Researcher: How does an antibody grip a mostly helical patch where glutamates and glutamines mingle with hydrophobic side chains? The target is a DUF3862 domain-containing protein from the Bacillus cereus group.

Target: MTKAEFEQIQNDMTYEEVVQIIGSEGKLTSESTVADYTTKLYTWKCEGGLGANANITFQNNRVQSKTQFGLE

Starting Fv: VH: QVQLVQSGAEVKKPGSSVKVSCKASGGTFGFILDHWVRQAPGQGLEWIGRIILNAGATNYNQKFKGRATITADKSTSTAYMELSSLRSEDTAVYYCAREYLGTSPPLQYWGQGTLVTVSS VL: QIQLTQSPSSLSASVGDRVTITCSASSSVSLLYWYQQKPGKAPKAWIYYVSNLFSGVPSRFSGSGSGTDYTLTISSLQPEDFATYYCQQLNKPPNTFGGGTKVEIK

Here is the predicted structure of the unmutated complex.
Amino acid sequence: MTKAEFEQIQNDMTYEEVVQIIGSEGKLTSESTVADYTTKLYTWKCEGGLGANANITFQNNRVQSKTQFGLE
Amino acid sequence: QVQLVQSGAEVKKPGSSVKVSCKASGGTFGFILDHWVRQAPGQGLEWIGRIILNAGATNYNQKFKGRATITADKSTSTAYMELSSLRSEDTAVYYCAREYLGTSPPLQYWGQGTLVTVSS
Amino acid sequence: QIQLTQSPSSLSASVGDRVTITCSASSSVSLLYWYQQKPGKAPKAWIYYVSNLFSGVPSRFSGSGSGTDYTLTISSLQPEDFATYYCQQLNKPPNTFGGGTKVEIK
Repeated sequence: MTKAEFEQIQNDMTYEEVVQIIGSEGKLTSESTVADYTTKLYTWKCEGGLGANANITFQNNRVQSKTQFGLE
Repeated sequence: QVQLVQSGAEVKKPGSSVKVSCKASGGTFGFILDHWVRQAPGQGLEWIGRIILNAGATNYNQKFKGRATITADKSTSTAYMELSSLRSEDTAVYYCAREYLGTSPPLQYWGQGTLVTVSS
Repeated sequence: QIQLTQSPSSLSASVGDRVTITCSASSSVSLLYWYQQKPGKAPKAWIYYVSNLFSGVPSRFSGSGSGTDYTLTISSLQPEDFATYYCQQLNKPPNTFGGGTKVEIK
């Protein structure tokens, strides 16, 4: 994932839409379900400094938040 | 409904370049991906690349290594694909396809195609 | 890149027949589209995300599969269904197409 791709990801996008933008699937690193809410955290390796990565949280298959470290 | 109208057919010599346009009219807007696809006579579909209209971010099929350039003009809702160093095997119908994301379901429309003939 | 292999490359069938077309990926995909193309015409988007019909696609069409193996099925072939069908993966650039399956009238 590049910084430009990360910046295009918007709240309420589906995982499928995010994959089309990034051009790769993320690694599912966390999943929990509480009541009717499923939250999934996907992690991508990114271009940039050593260990550059991005994390995208989906709630019920919709982007809720995104964070990054070391993107360029 | 969205309509995609492509520029007209072109006849080119080997070594030259071609730039095909794809103008969208009508419709709503979401997150927009414009794809370019070609089809040589009697052959299947071949993906060239795509652009994220909002950001100008592109991905290309490595087969075209630096020969293909996809651009967009948001103000006219027009995408462009330029192919340089043309060869006879580049003779094909070139299509644009627009996908609107952020809607459920996604929407996809195709242009009518542009025949590019490369003759020696 | 991810290669998509469609099978068969062509088939002949009669109106009313059940038709099944396969698409096999060289690695796992999940964003798998199907297209219908008639001679001299642009492709039409037919099925998105494996199994969902685009608006206006008749209910006799269905898609299924997961991982590397996908199918398009026509439950009862109609005269307007004679066309070439392509699969495409959108998981990873290049967003490759299958080689196509031509469905012809017998």

Modeller: It must cover nonpolar surface without stranding polar groups. All structures and outcomes here are computed, not measured. Binder residues carry HC or LC, for heavy or light chain, and are numbered sequentially along each; unprefixed residues are the target's.

Researcher: LC L31 rests against E16 and V19. If LC L31K were made, would binding suffer?

Modeller: Yes, predicted binding suffers badly, and no reliable pose emerges. Despite the acidic neighbour, lysine probably cannot replace leucine's packing.

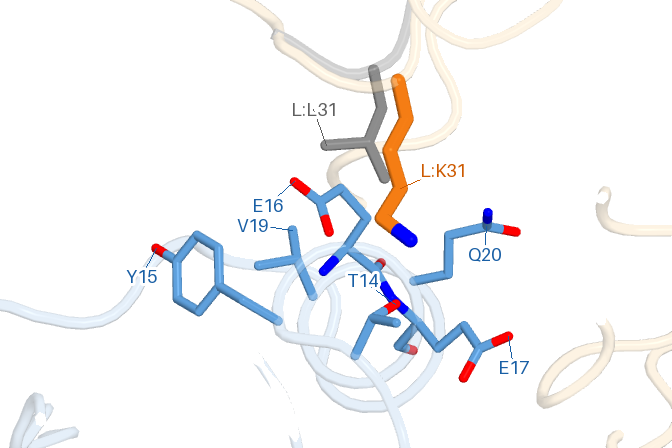
LC L31K overlaid on the earlier pose near E16 and V19, with the old side chain gray, the new orange and target residues blue. The close-ups each come from a single predicted structure, whose polar contacts are dashed; the text counts only contacts that most of the models share.

Researcher: LC S30 hydrogen-bonds to E25. Is LC S30Y/L31K an upgrade?

Modeller: No, a steep predicted downgrade, with no dependable pose. The lysine does badly alone, so the tyrosine's effect is unclear.

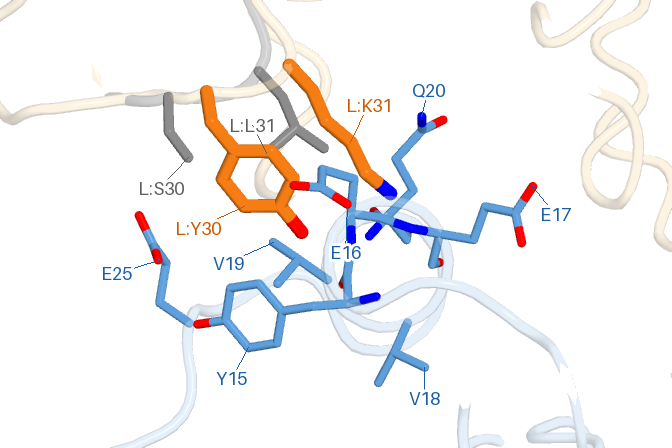
LC S30Y/L31K overlaid on the earlier pose near E16, V19 and E25.

Researcher: HC F31 contacts Q8, M13 and I21, while HC R50 hydrogen-bonds to the backbone of Q20 and I21. Does HC F31Y/R50A improve affinity?

Modeller: No, predicted affinity drops sharply, and the pose is uncertain. Alanine cannot make arginine's hydrogen bonds, though the added hydroxyl may also hurt.

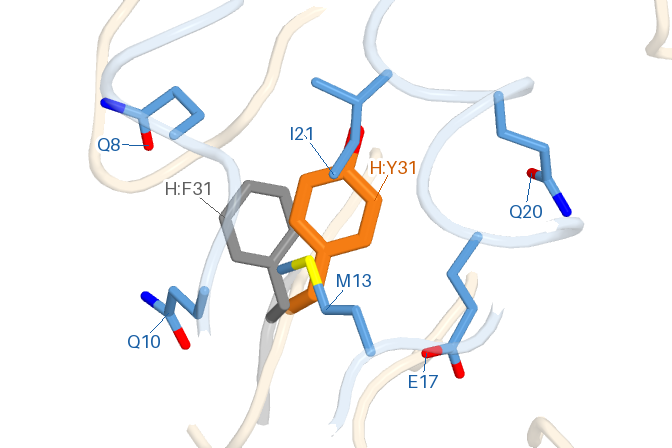
HC F31Y overlaid on the earlier pose near Q8, M13 and I21.

Researcher: Is the binder improved by HC F31H with LC L31S, replacing the contacts around M13 and V19?

Modeller: It appears not; modelled binding worsens greatly, without a clear pose. Making both hydrophobic contacts polar plausibly sacrifices too much packing.

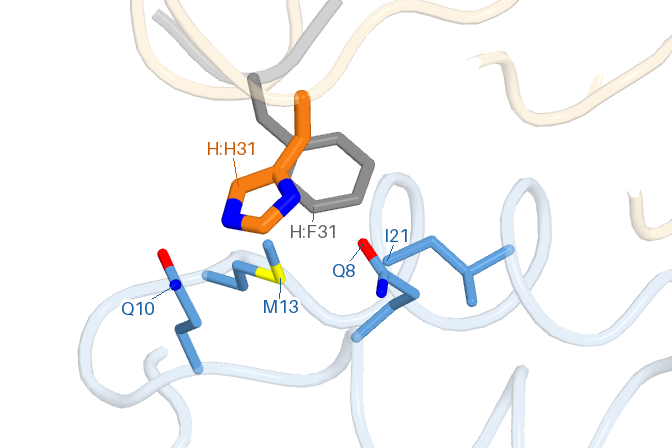
HC F31H beside Q8, M13 and I21.

Researcher: HC L33 lies against Q20, which LC Y33 only grazes. Would HC L33Y with LC Y33F make the binder better?

Modeller: Probably not; it looks far worse and cannot be placed reliably. The bulkier HC residue may crowd Q20, or the lost LC hydroxyl may matter.

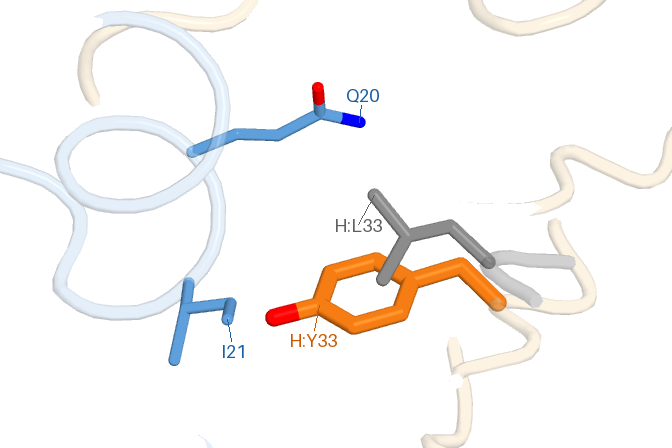
HC L33Y beside Q20 and I21.

Researcher: HC L33H with LC K92Q replaces that same leucine and a lysine skimming G23. My colleague expects poorer binding than the running best. Is that so?

Modeller: Yes, predicted binding is weaker, with no trustworthy pose. Rings may fit poorly at HC 33, but neither ring is tested alone.

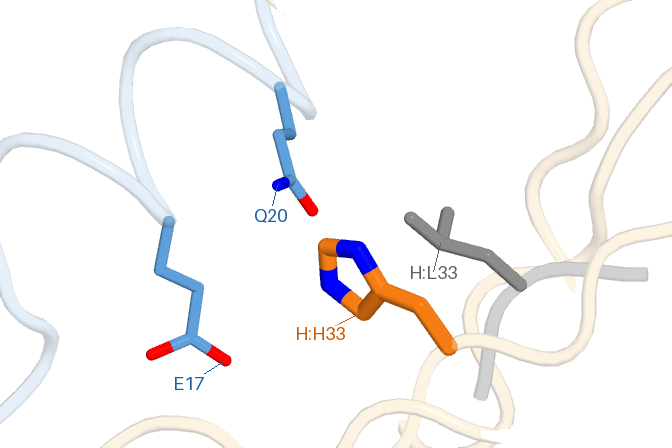
HC L33H beside E17 and Q20.

Researcher: The HC G102 backbone hydrogen-bonds to E17, and LC L31 covers E16 and V19. With HC G102P and LC L31N, would binding suffer?

Modeller: Yes, severely in the prediction, which settles on no pose. Proline restricts the backbone and lacks an amide hydrogen, while asparagine is polar; either could be responsible.

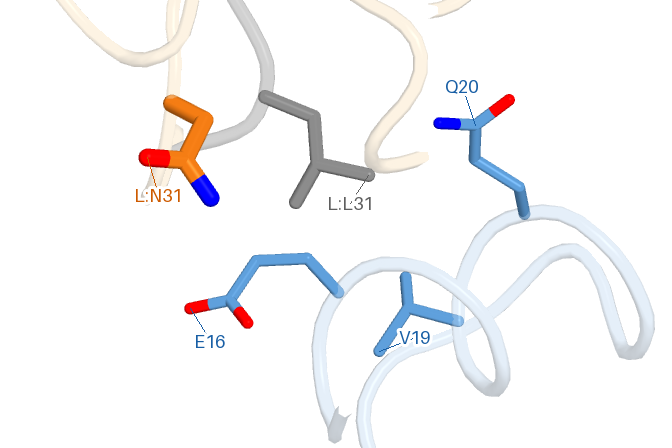
LC L31N overlaid on the earlier pose near E16, V19 and Q20.

Researcher: HC I52 just brushes Q8 and I21. Is HC I52Q an upgrade?

Modeller: No, a large computed downgrade, leaving the pose unresolved. Such light contacts hardly explain it; perhaps isoleucine supports its loop.

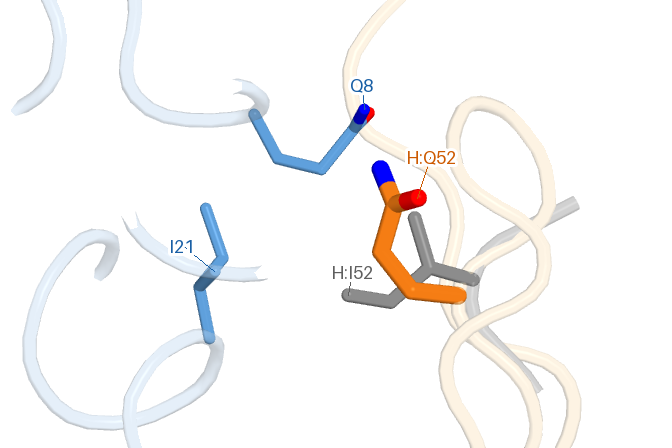
HC I52Q overlaid on the earlier pose near Q8 and I21.

Researcher: LC Y49 leans on E16 and hydrogen-bonds to Q20, while HC G102 bonds to E17. Does HC G102D with LC Y49R improve affinity?

Modeller: No, expected affinity falls steeply, with no convincing pose. Aspartate may repel E17, and arginine may not reproduce the ring's packing.

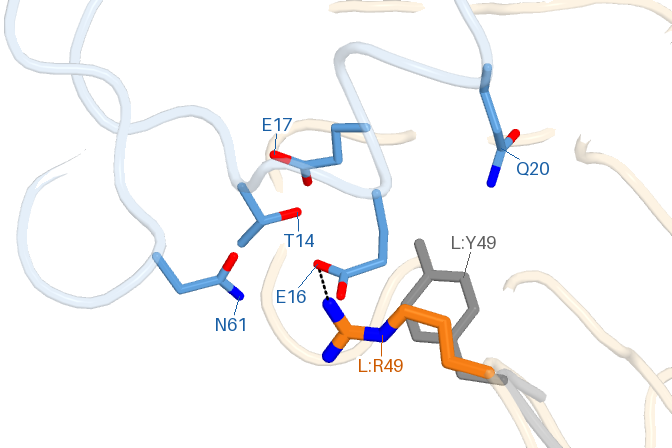
LC Y49R beside E16, E17 and Q20.

Researcher: LC L90 sits against Q20, and LC K92 scarcely reaches G23. Is the binder improved by LC L90F/K92R?

Modeller: It appears so; predicted binding improves, making this the running best. LC F90 makes a backbone hydrogen bond to Q20, and LC R92 forms a salt bridge with E25. The pose shifts: LC N95 now bonds to Q20 and HC I52 meets I21, while LC S30 releases E25 and some packing on E16 and V19 goes. Charge pairing plausibly helps, but neither substitution is isolated.

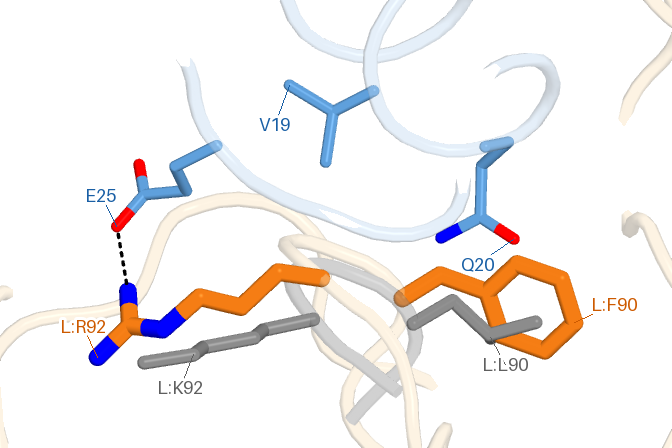
LC L90F/K92R near Q20 and E25, with the old binder overlaid on the new pose.

Researcher: Would LC N95G, replacing the asparagine now bonded to Q20, make the binder better?

Modeller: Probably not; it looks much worse, with no assured pose. Glycine likely forfeits that bond and loosens the loop.

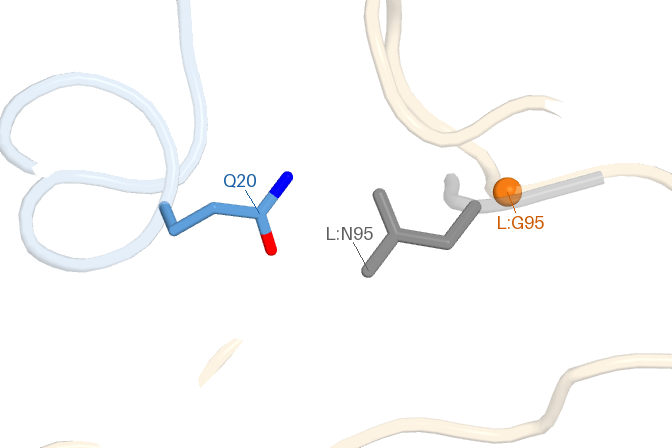
LC N95G overlaid on the earlier pose near Q20.

Researcher: HC L101 presses on E17 and I21; LC S30 now grazes E16. Does HC L101F with LC S30V bind more poorly, as my colleague thinks?

Modeller: Yes, far more poorly by prediction, and its placement is uncertain. The ring may be too bulky against the helix, though valine could contribute.

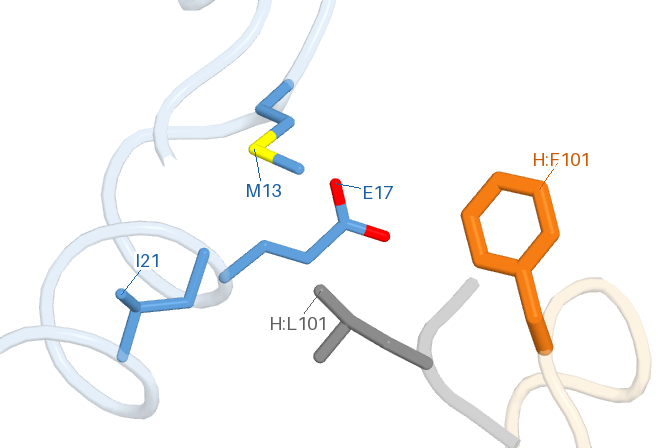
HC L101F overlaid on the earlier pose near M13, E17 and I21.

Researcher: HC E99 has no lasting target contact. If HC E99I were made, would binding suffer?

Modeller: No, modelled binding actually improves, and this becomes the running best. Isoleucine only brushes Q20, but the pose moves. HC R50 gains a salt bridge with E5 and trades the Q20 backbone for that of I22; HC L33 settles against Q20, and LC F90 loses its hydrogen bond. The benefit seems indirect, perhaps from removing negative charge near an acidic target.

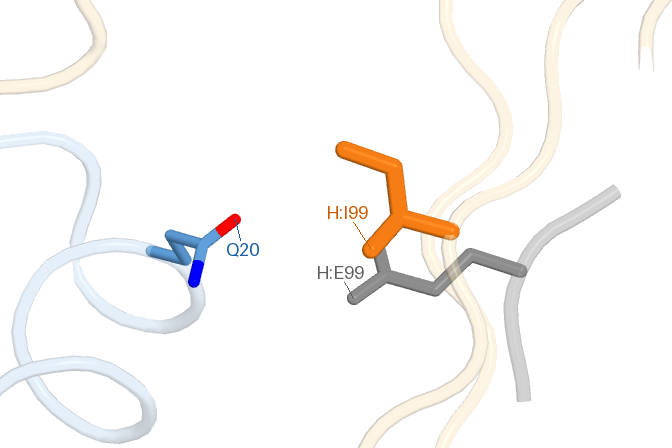
HC E99I beside Q20.

Researcher: LC N91 hydrogen-bonds to E25 through backbone and side chain, and LC P93 rests on S24. Is LC N91Y/P93R an upgrade?

Modeller: No, a predicted downgrade. Tyrosine keeps the backbone bond but swaps the other for packing. Arginine reaches E5 and the I22 backbone, which HC R50 releases, and HC I52 leaves I21. Despite added E25 contacts, the new interactions may displace better ones.

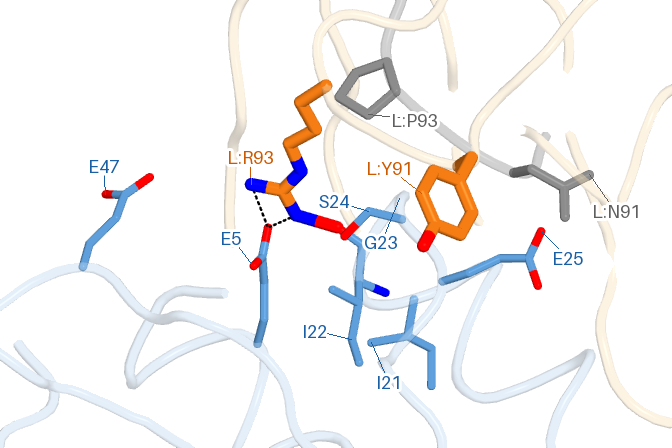
LC N91Y/P93R beside E5, I22, S24 and E25.

Researcher: HC I99 skims Q20, and LC R92 pairs with E25. Does HC I99T with LC R92Q improve affinity?

Modeller: No, computed affinity drops. Threonine still skims Q20, glutamine merely grazes G23, and HC R50 loses I22. The missing salt bridge is a likely cause, though threonine may share the blame.

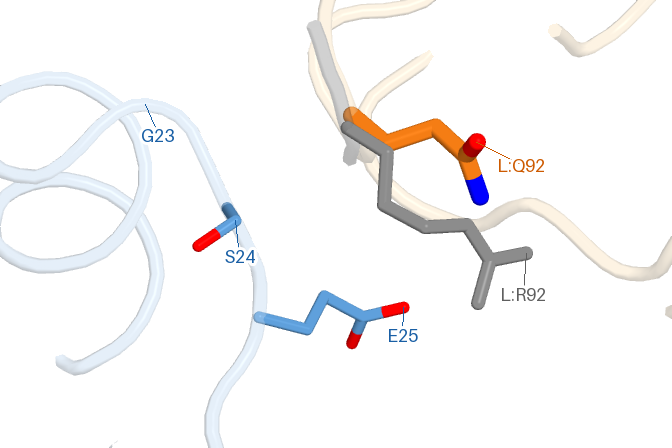
LC R92Q beside G23, S24 and E25.

Researcher: HC L101 now nestles against E17, Q20 and I21. Is the binder improved by HC L101Y?

Modeller: It appears not; predicted binding worsens greatly. Tyrosine retains E17 and hydrogen-bonds to Q20 but gives up I21, while the bonds from HC G102 to E17 and LC Y49 to Q20 vanish. As with phenylalanine, a ring probably fits badly.

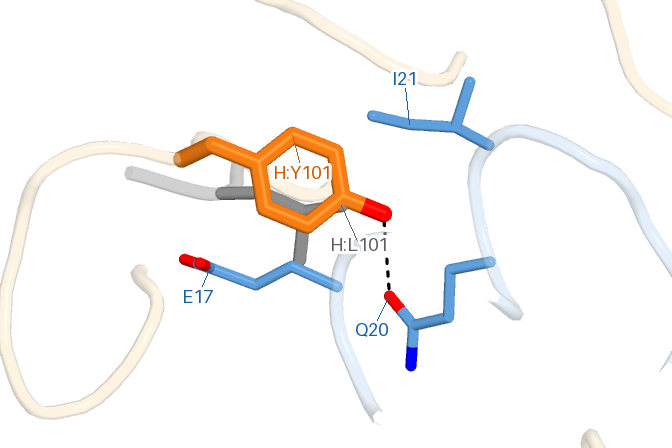
HC L101Y beside E17, Q20 and I21.

Researcher: HC F31 now rests on M13 alone, while LC Y49 contacts E16 and bonds to Q20. Would HC F31I with LC Y49N make the binder better?

Modeller: Probably, yes; it becomes the running best. Isoleucine spans Q8, M13 and I21. Asparagine keeps E16 without the Q20 bond, and HC L101 also leaves Q20. Broader hydrophobic packing may outweigh those losses, but the substitutions cannot be separated.

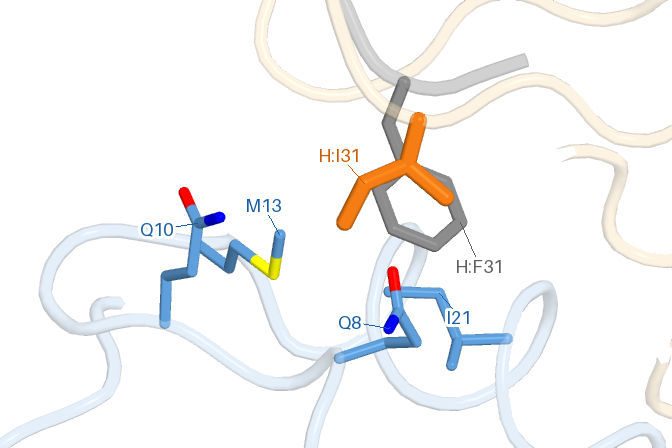
HC F31I beside Q8, M13 and I21.

Researcher: Which design ranks highest overall?

Modeller: The one carrying HC F31I/E99I and LC Y49N/L90F/K92R, predicted to bind far better than the start, with a confidently modelled interface.

Its sequence: VH: QVQLVQSGAEVKKPGSSVKVSCKASGGTFGIILDHWVRQAPGQGLEWIGRIILNAGATNYNQKFKGRATITADKSTSTAYMELSSLRSEDTAVYYCARIYLGTSPPLQYWGQGTLVTVSS VL: QIQLTQSPSSLSASVGDRVTITCSASSSVSLLYWYQQKPGKAPKAWIYNVSNLFSGVPSRFSGSGSGTDYTLTISSLQPEDFATYYCQQFNRPPNTFGGGTKVEIK

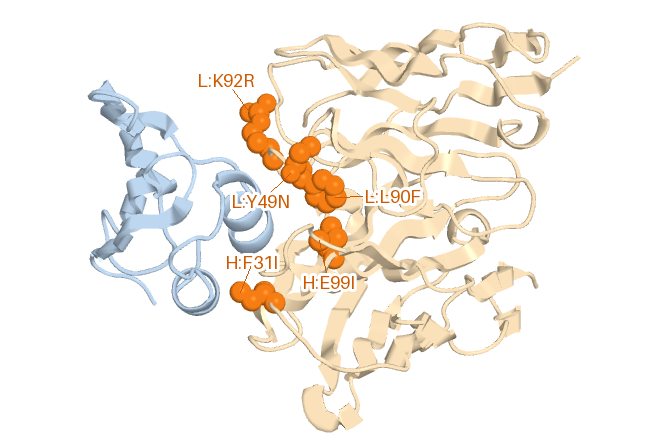
The final complex, with the target pale blue, the binder pale orange and side chains differing from the start as orange spheres.

Researcher: What does this target want from a binder?

Modeller: The predictions favor aliphatic side chains around I21, with isoleucine at HC 31 and HC 52 and leucine at HC 101, plus leucine at LC 31 over E16 and V19. Q20 takes packing from HC L33 and LC F90 and a hydrogen bond from LC Y33.

They also favor well-placed partners for the glutamates: HC R50 for E5 and nearby target backbone, LC R92 and LC N91 for E25, and the HC G102 backbone for E17. Isoleucine is preferred to glutamate at HC 99.

The clearest things to avoid are lysine at LC 31, glutamine at HC 52, glycine at LC 95 and tyrosine at HC 101. Evidence against rings at HC 33 or replacing HC G102 comes only from paired substitutions. Even on this acidic surface, positive charge seems useful only where it preserves the surrounding fit.